# Nanobody mutations against a T9SS sorting domain

The nanobody covered a surface of strands and adjoining loops, with a mix of hydrophobic and polar side chains, on the T9SS type A sorting domain-containing protein of Arachidicoccus ginsenosidivorans. Every structure and binding outcome here was computed, and nothing was measured.

Target sequence: MLQSLKAYPNPTQGIFSIHINGVTSPKGQLLIVDFSGRILIQKEITNTDTKINLSGLAAGKYILNYRDGDHYANLKIIKK

Starting nanobody: QVQLQESGGGLVQAGGSLRLSCAKSGRTSSNLDIGWFRQAPGKEREFVAAIIWEFGVPNYADSVKGRFTILRDKGMNTAYLQMNSLEPEDTAVYYCAAARFFSRSLKEYDFWGQGTQVTVSS

Modelled complex:
């Protein structure tokens, strides 16, 4: 069964939350990647709800890339 | 099943260019991410570049950044590795690989091509 991942708010001013549905104890890897391909944040995700802070990053588009075993998601997040 | 076919390898003089192709085929191949890896004689297979297929966003090993460009064509279900400013140290067998998610780690790739030789002479 696939986990589902939501990110909000999107667009964000810099701080957003992710919510992982379909599992109680996630053990996943989150990457924040810019559209030039640079990995800017790498974080282990162990809670169903996590805050992510992009305040130090330029305004623009980013990819939220998530994996936990065979479960994966890609989302576009917009920072203002 | 998913199959990957590399092409475009060969012999090239230092400073020259080559373009490798990796055609994906098979029932579930259309959304797979593509990575390129290479293996020089006597060395471990190493990451070169990958593309996040959905968004066309590349990621490169430091040793090739600025010289290599990974591209994809969704219509042809094909990835390309444009290799410019080649150096003798780029000599290796180049493999394309496919995965359901972006990774720089070869262990995360489920499908592999047979490899294509790239030789860069001085």
């Amino acid at each position: 069964m696939l986990q589902s991942l939501k990110a909000y708010p999107n667009p964000t001013q810099g701080i957003f939350s992710i919510h992982i549905n379909g599992v109680t104890s996630p053990k996943g890897q989150l990457l924040i990647v810019d559209f030039s391909g640079r990995i800017l944040i790498q974080k282990e995700i162990t809670n169903t709800d996590t805050k992510i802070n992009l305040s130090g990053l330029a305004a623009g588009k980013y990819i939220l890339n998530y994996r936990d075993g065979d479960h994966y998601a890609n989302l576009k997040i917009i920072k203002k | 099943q998913v199959q990957l076919q590399e092409s475009g390898g060969g012999l090239v003089q230092a400073g020259g260019s080559l373009r490798l192709s990796c055609a994906k085929s098979g029932r579930t191949s259309s959304n797979l991410d593509i990575g390129w890896f290479r293996q020089a004689p006597g060395k471990e297979r190493e990451f070169v570049a990958a593309i996040i297929w959905e968004f066309g966003v590349p990621n490169y090993a430091d040793s090739v950044k600025g010289r290599f460009t990974i591209l994809r064509d969704k219509g042809m279900n094909t990835a390309y590795l444009q290799m410019n400013s080649l150096e003798p140290e780029d000599t290796a067998v180049y493999y394309c690989a496919a995965a359901r998610f972006f990774s720089r780690s070869l262990k995360e790739y489920d499908f592999w091509g047979q490899g294509t030789q790239v030789t860069v002479s001085s």

Numbering runs sequentially along each chain, without an antibody scheme. In the starting model, CDR2 residues F55 and V57 lay against target F35 and I63, with F55 also reaching target N74, while N59 hydrogen-bonded to the target's G37 backbone. In CDR3, R100 met target Y72, F101 met target R67 and Y72, F102 met target L31 and I39, and E108 formed a salt bridge with target R67.

Each round mutated the baseline, the best design up to that point. Mutations always refer to the binder.

## Round 1: V57I

V57I was predicted to bind more weakly. Valine had rested on target F35 and I63, and the variant could not be placed reliably. Isoleucine is only one carbon larger, so the fit there may have been snug.

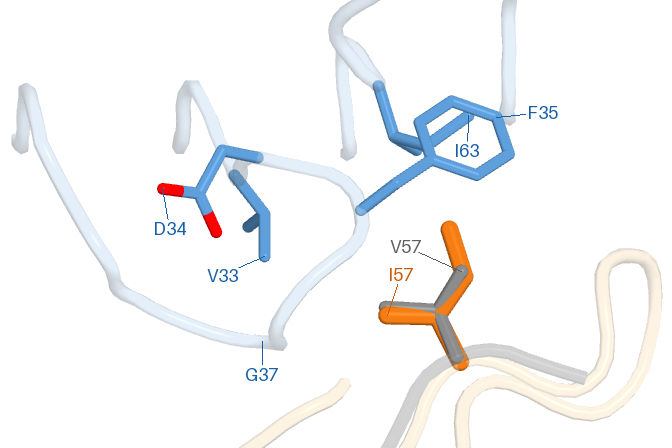
V57I near target F35 and I63, with the old side chain gray, the new one orange and target residues blue. The close-ups each come from a single predicted structure, whose polar contacts are dashed; the text follows the consensus of the predictions, so the two can differ.

## Round 2: P58Y, R100W, R104M

P58Y, R100W and R104M gave a predicted loss. P58 had grazed target S36 and G37, R100 had leaned on target Y72, and R104 had brushed target I39. Two positive charges disappeared, but with no dependable pose the cause stayed open.

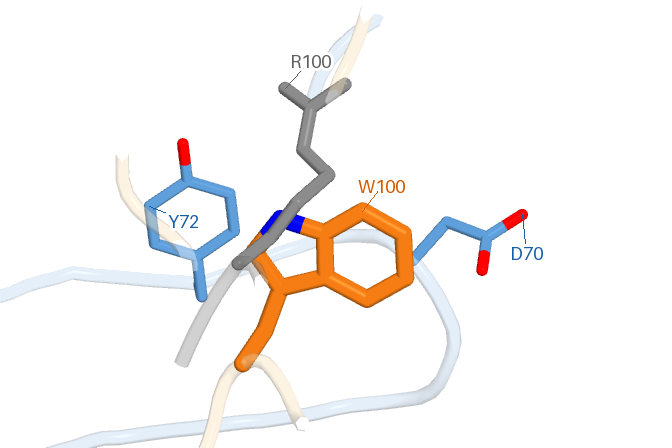
R100W beside target D70 and Y72.

## Round 3: F55M, P58R, F101R

With F55M, P58R and F101R, predicted affinity was lower and the binding position uncertain. Both phenylalanines had supplied packing, and the new R101 might have been repelled by target R67, though it was not tested alone.

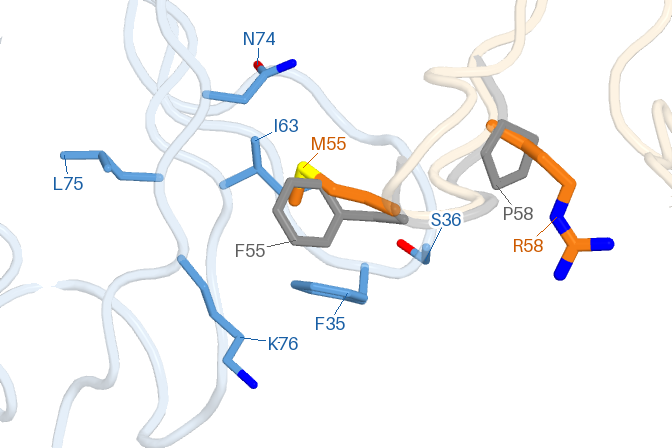
F55M and P58R laid onto the earlier pose, near target F35, S36, I63 and N74.

## Round 4: P58V, F101L, F102R

P58V, F101L and F102R came out behind in the prediction, without a convincing complex. F102R put a charge where a ring had covered the target's hydrophobic L31 and I39, one plausible cost among the three mutations.

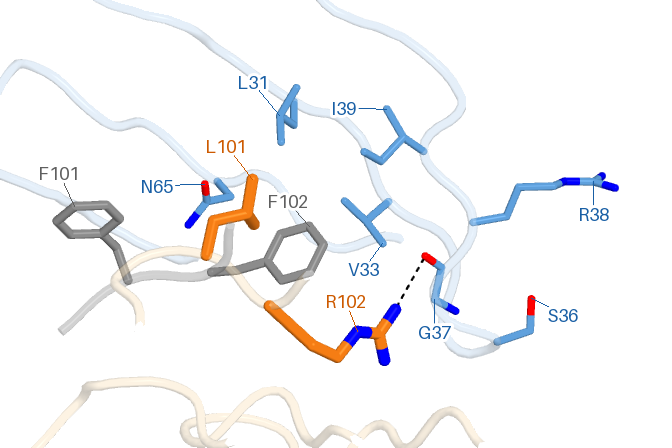
F102R and F101L near target L31, V33, I39 and N65.

## Round 5: L32D, P58K, F102P

L32D, P58K and F102P also brought a predicted loss, with no settled pose. Binder L32, in CDR1, had made no consistent contact. Proline at 102 removed both the packing ring and a backbone hydrogen-bond donor, which may have mattered.

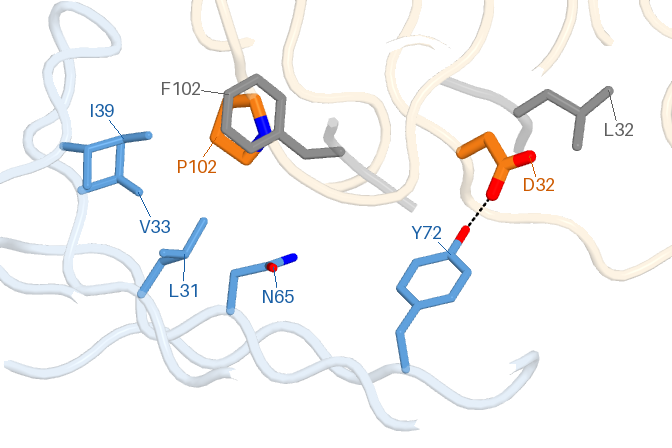
F102P and L32D with target L31, I39, N65 and Y72.

## Round 6: E108D

E108D was predicted to bind more tightly and became the baseline. Both acids formed a salt bridge with target R67. The shorter aspartate may have held it with less flexibility, but the contacts alone did not explain the gain.

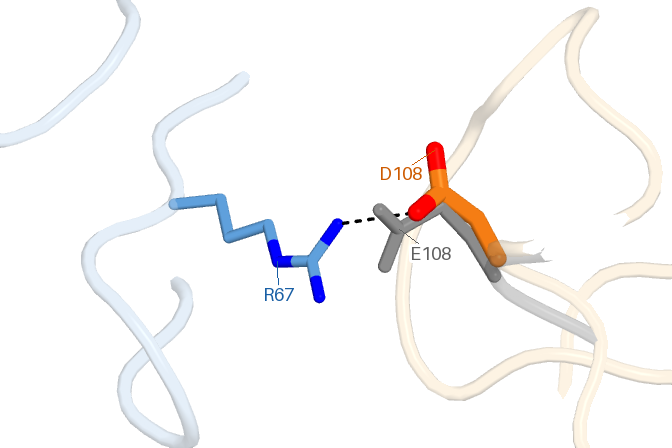
E108D beside target R67.

## Round 7: F55W, N59T, F101M

F55W, N59T and F101M lowered predicted affinity and left the pose unresolved. In the baseline, F55 fitted against target F35, I63, N74 and K76, where tryptophan would need more room. Threonine might also have been too short to keep N59's bond to the target's G37 backbone.

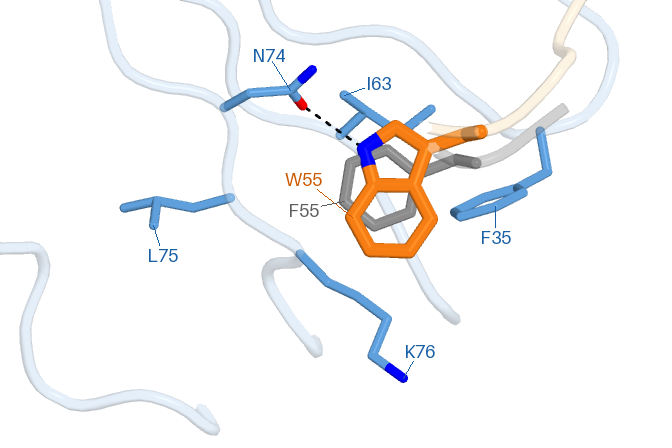
F55W near target F35, I63, N74 and K76.

## Round 8: I52Y, F101Y, F102L

I52Y, F101Y and F102L produced a large predicted loss. I52 had only skimmed target V33, I63 and N74, so tyrosine added bulk close to that surface while both CDR3 phenylalanines were altered. No trustworthy pose emerged to separate these effects.

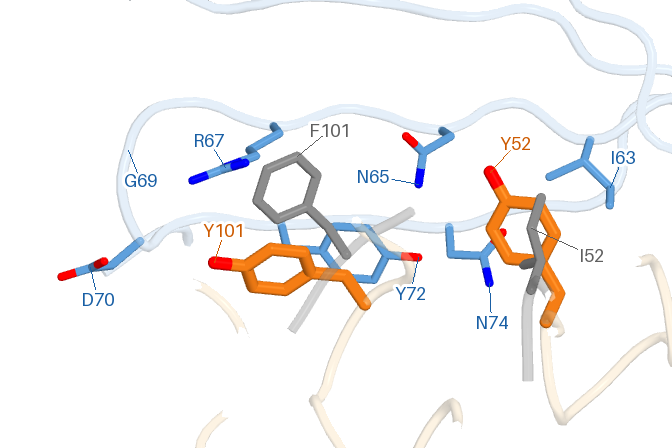
F101Y and I52Y near target I63, N65, R67, Y72 and N74.

## Round 9: V57M

V57M alone was predicted to bind far more weakly, and could not be positioned with confidence. Methionine kept valine's hydrophobic character but added length. As with isoleucine, this suggested little spare room against target F35 and I63.

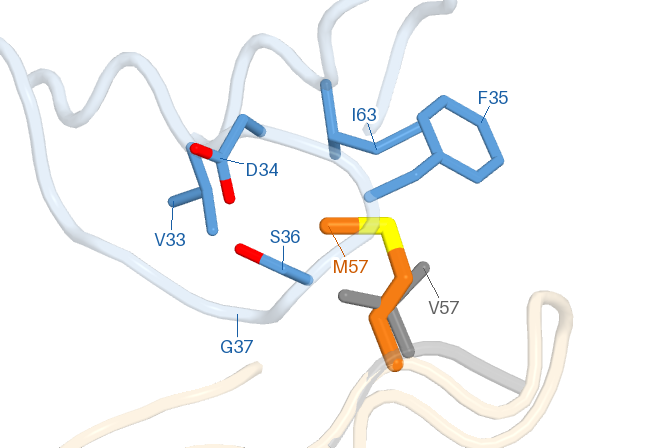
V57M near target V33, F35 and I63.

## Round 10: E54Y, F102H, D108Q

E54Y, F102H and D108Q fell far behind in the prediction, with no reliable placement. E54 had lightly touched target N74. Histidine offered target L31 and I39 a more polar ring, and neutral glutamine could not keep the salt bridge to target R67; either could have contributed.

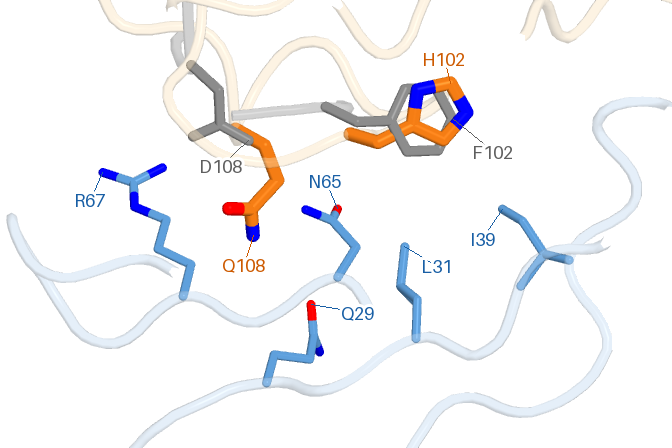
F102H and D108Q near target L31, I39 and R67.

## Round 11: P58D

P58D gave a predicted loss and an uncertain pose. Proline's slight contact with target S36 and G37 did not explain this, although the added negative charge may have been unwelcome.

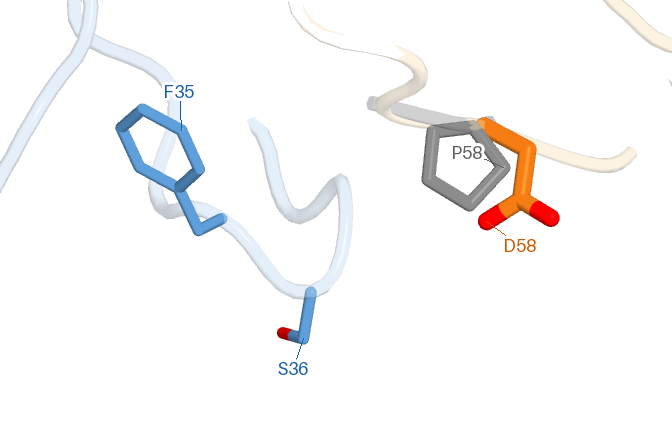
P58D beside target F35 and S36.

## Round 12: V57I, P58V, R100Y

For V57I, P58V and R100Y, predicted affinity was much lower, and no clear binding position was found. The set disturbed residues facing target F35, I63 and Y72. V57I had already lost alone, but its share here was unknown.

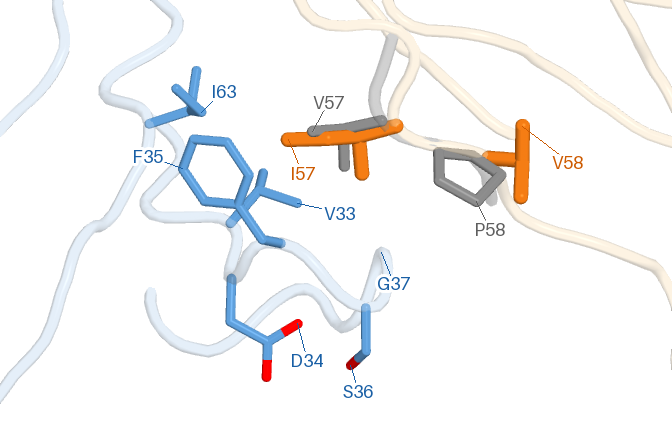
V57I and P58V near target F35, S36, G37 and I63.

## Round 13: F102A

F102A caused a large predicted loss by itself, leaving no credible pose. Alanine removed the ring that had covered target L31 and I39, the most direct evidence that this hydrophobic contact helped anchor CDR3.

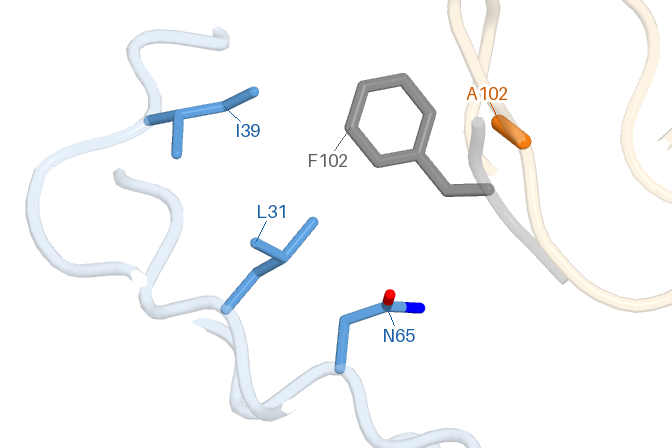
F102A laid onto the earlier pose, with target L31, I39 and N65.

## Round 14: F55L, V57W, F101Q

F55L, V57W and F101Q were predicted to bind much more weakly, and the complex was poorly defined. Two packing rings were removed, while tryptophan replaced the small valine against target F35 and I63. Crowding there would fit the earlier results at 57.

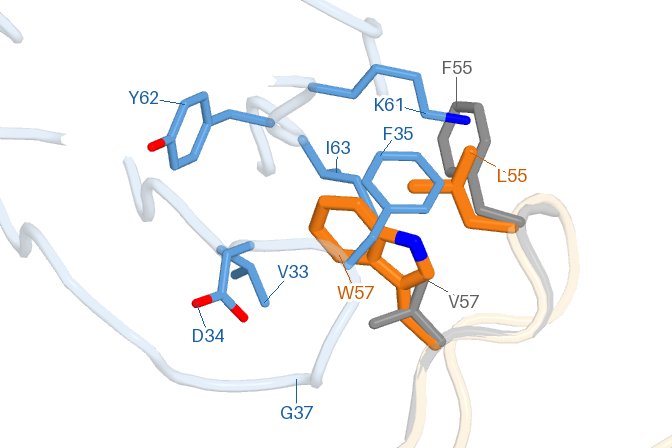
F55L and V57W laid onto the earlier pose, near target V33, F35 and I63.

## Round 15: I52T, R100F, F101D

I52T, R100F and F101D came out behind in the prediction, in a different pose. Neither T52 nor D101 held a consistent contact. Position 100 left target Y72 and settled on target I63, N74, L75 and K76, packing that apparently did not make up for what was lost.

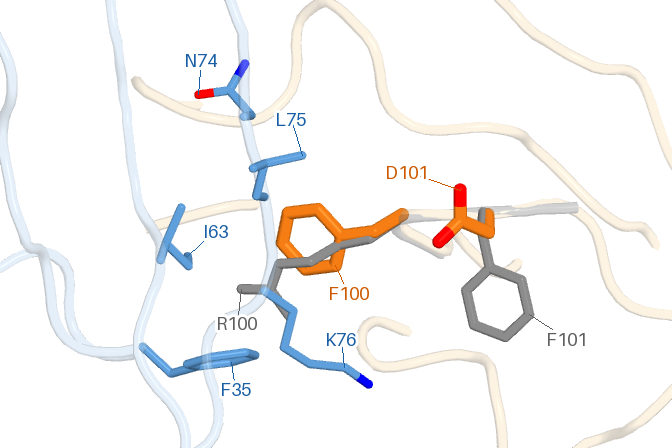
R100F and F101D, with the old binder laid onto the new pose, near target I63, N74, L75 and K76.

## Round 16: E54W, P58G, F102D

E54W, P58G and F102D led to a large predicted loss with no dependable pose. Aspartate was a poor chemical match for target L31 and I39, though added bulk near target N74 or a looser CDR2 backbone could also have hurt.

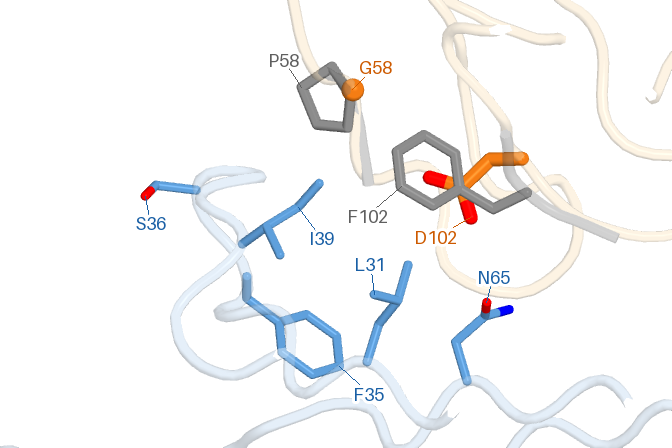
F102D and P58G laid onto the earlier pose, near target L31, S36 and I39.

## Round 17: N31R, I52L, D108E

N31R, I52L and D108E gave a predicted gain and were carried forward. Binder N31 had lacked a steady contact, whereas R31 lay against target Y72, a pairing that suits arginine's flat, charged end. L52 packed against target I63 and N65, where isoleucine had only skimmed the surface. The restored E108 kept the salt bridge to target R67 and added a backbone hydrogen bond with it.

Elsewhere, E54 gained a hydrogen bond to target N74, and R100 moved against target R67 despite their like charges. F55 lost target K76, and F101 lost target Y72. The gain belonged to the whole set, especially as aspartate had earlier beaten glutamate at 108.

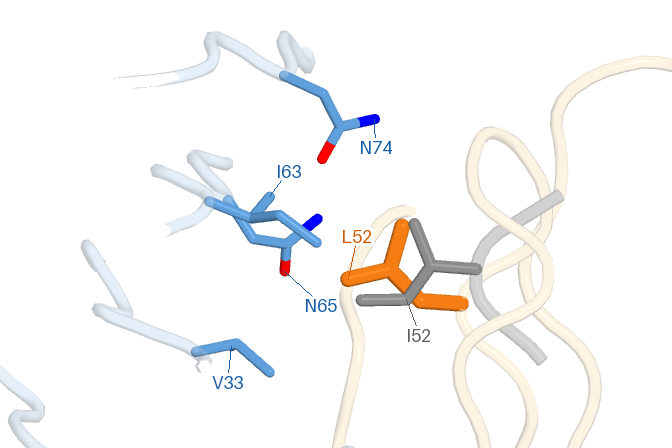
I52L near target V33, I63, N65 and N74.

## Round 18: P58K, F101M, L106P

P58K, F101M and L106P raised predicted affinity and became the baseline. Flexible, nonpolar M101 covered the same target residues that F101 by then did: Q29, L31, N65, Y66 and R67. K58 still only grazed target S36 and G37, position 106 remained without steady contact, and F102 lost its packing on target L31.

These contacts did not explain the gain, though proline might have stiffened CDR3. P58K and F101M had each appeared in losing sets, which showed how little such sets revealed about their members.

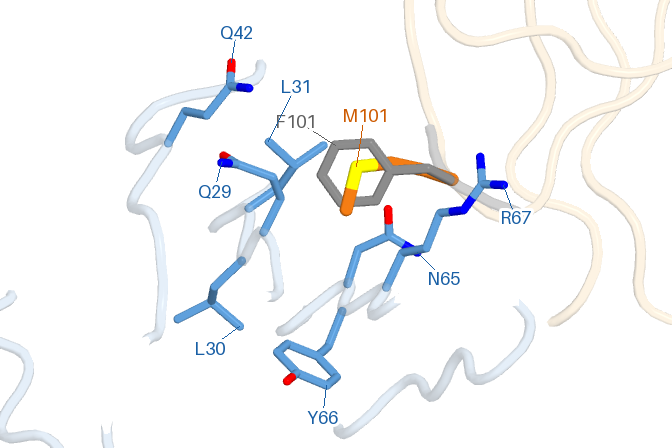
F101M near target Q29, L31, N65, Y66 and R67.

## Round 19: L32I, L52F, R100Y

L32I, L52F and R100Y came out far behind in the prediction. Position 32 lost its light touch on target Y72, while F52 spread from target I63 to N65 and N74. Y100 still met target R67 and Y72, but gave up arginine's packing and salt bridge with target D70. That loss may have outweighed both the broader contact at 52 and the relief of repulsion from target R67.

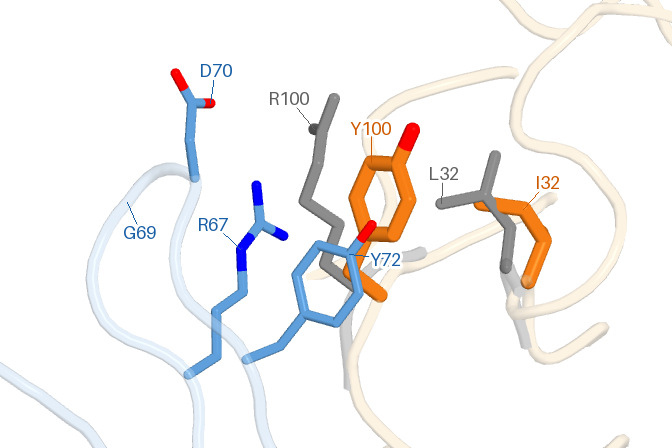
R100Y and L32I near target R67, D70 and Y72.

## The final design

The round 18 design was the best overall, differing from the start by N31R, I52L, P58K, F101M and L106P. It was predicted to bind far more tightly than the starting nanobody, with moderate confidence in the modelled interface.

Final nanobody: QVQLQESGGGLVQAGGSLRLSCAKSGRTSSRLDIGWFRQAPGKEREFVAAILWEFGVKNYADSVKGRFTILRDKGMNTAYLQMNSLEPEDTAVYYCAAARMFSRSPKEYDFWGQGTQVTVSS

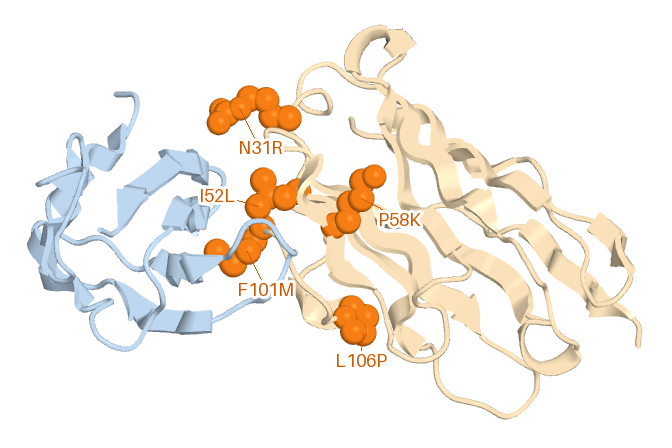
The final complex, with the target pale blue, the binder pale orange and side chains that differ from the start as orange spheres.

## What the predictions favored

The clearest preferences were hydrophobic. The predictions favored a small valine at binder position 57, beside F55, against target F35 and I63. They also favored phenylalanine at 102, which finally rested on target V33 and I39 and made a backbone hydrogen bond with target N65. L52 on target I63 and M101 across the strands completed the packing, though both arrived with other mutations.

Around this core, the favored design placed binder R31 on target Y72, R100 at target D70, E54 at target N74 and N59 at the target's G37 backbone. Target R67 had an acidic partner in each baseline, first at binder position 108 and finally D110.

The predictions argued most directly against enlarging 57, stripping the ring from 102 and putting aspartate at 58. Every set that replaced F55 or R100 also lost, which made both worth keeping, although neither was tested alone.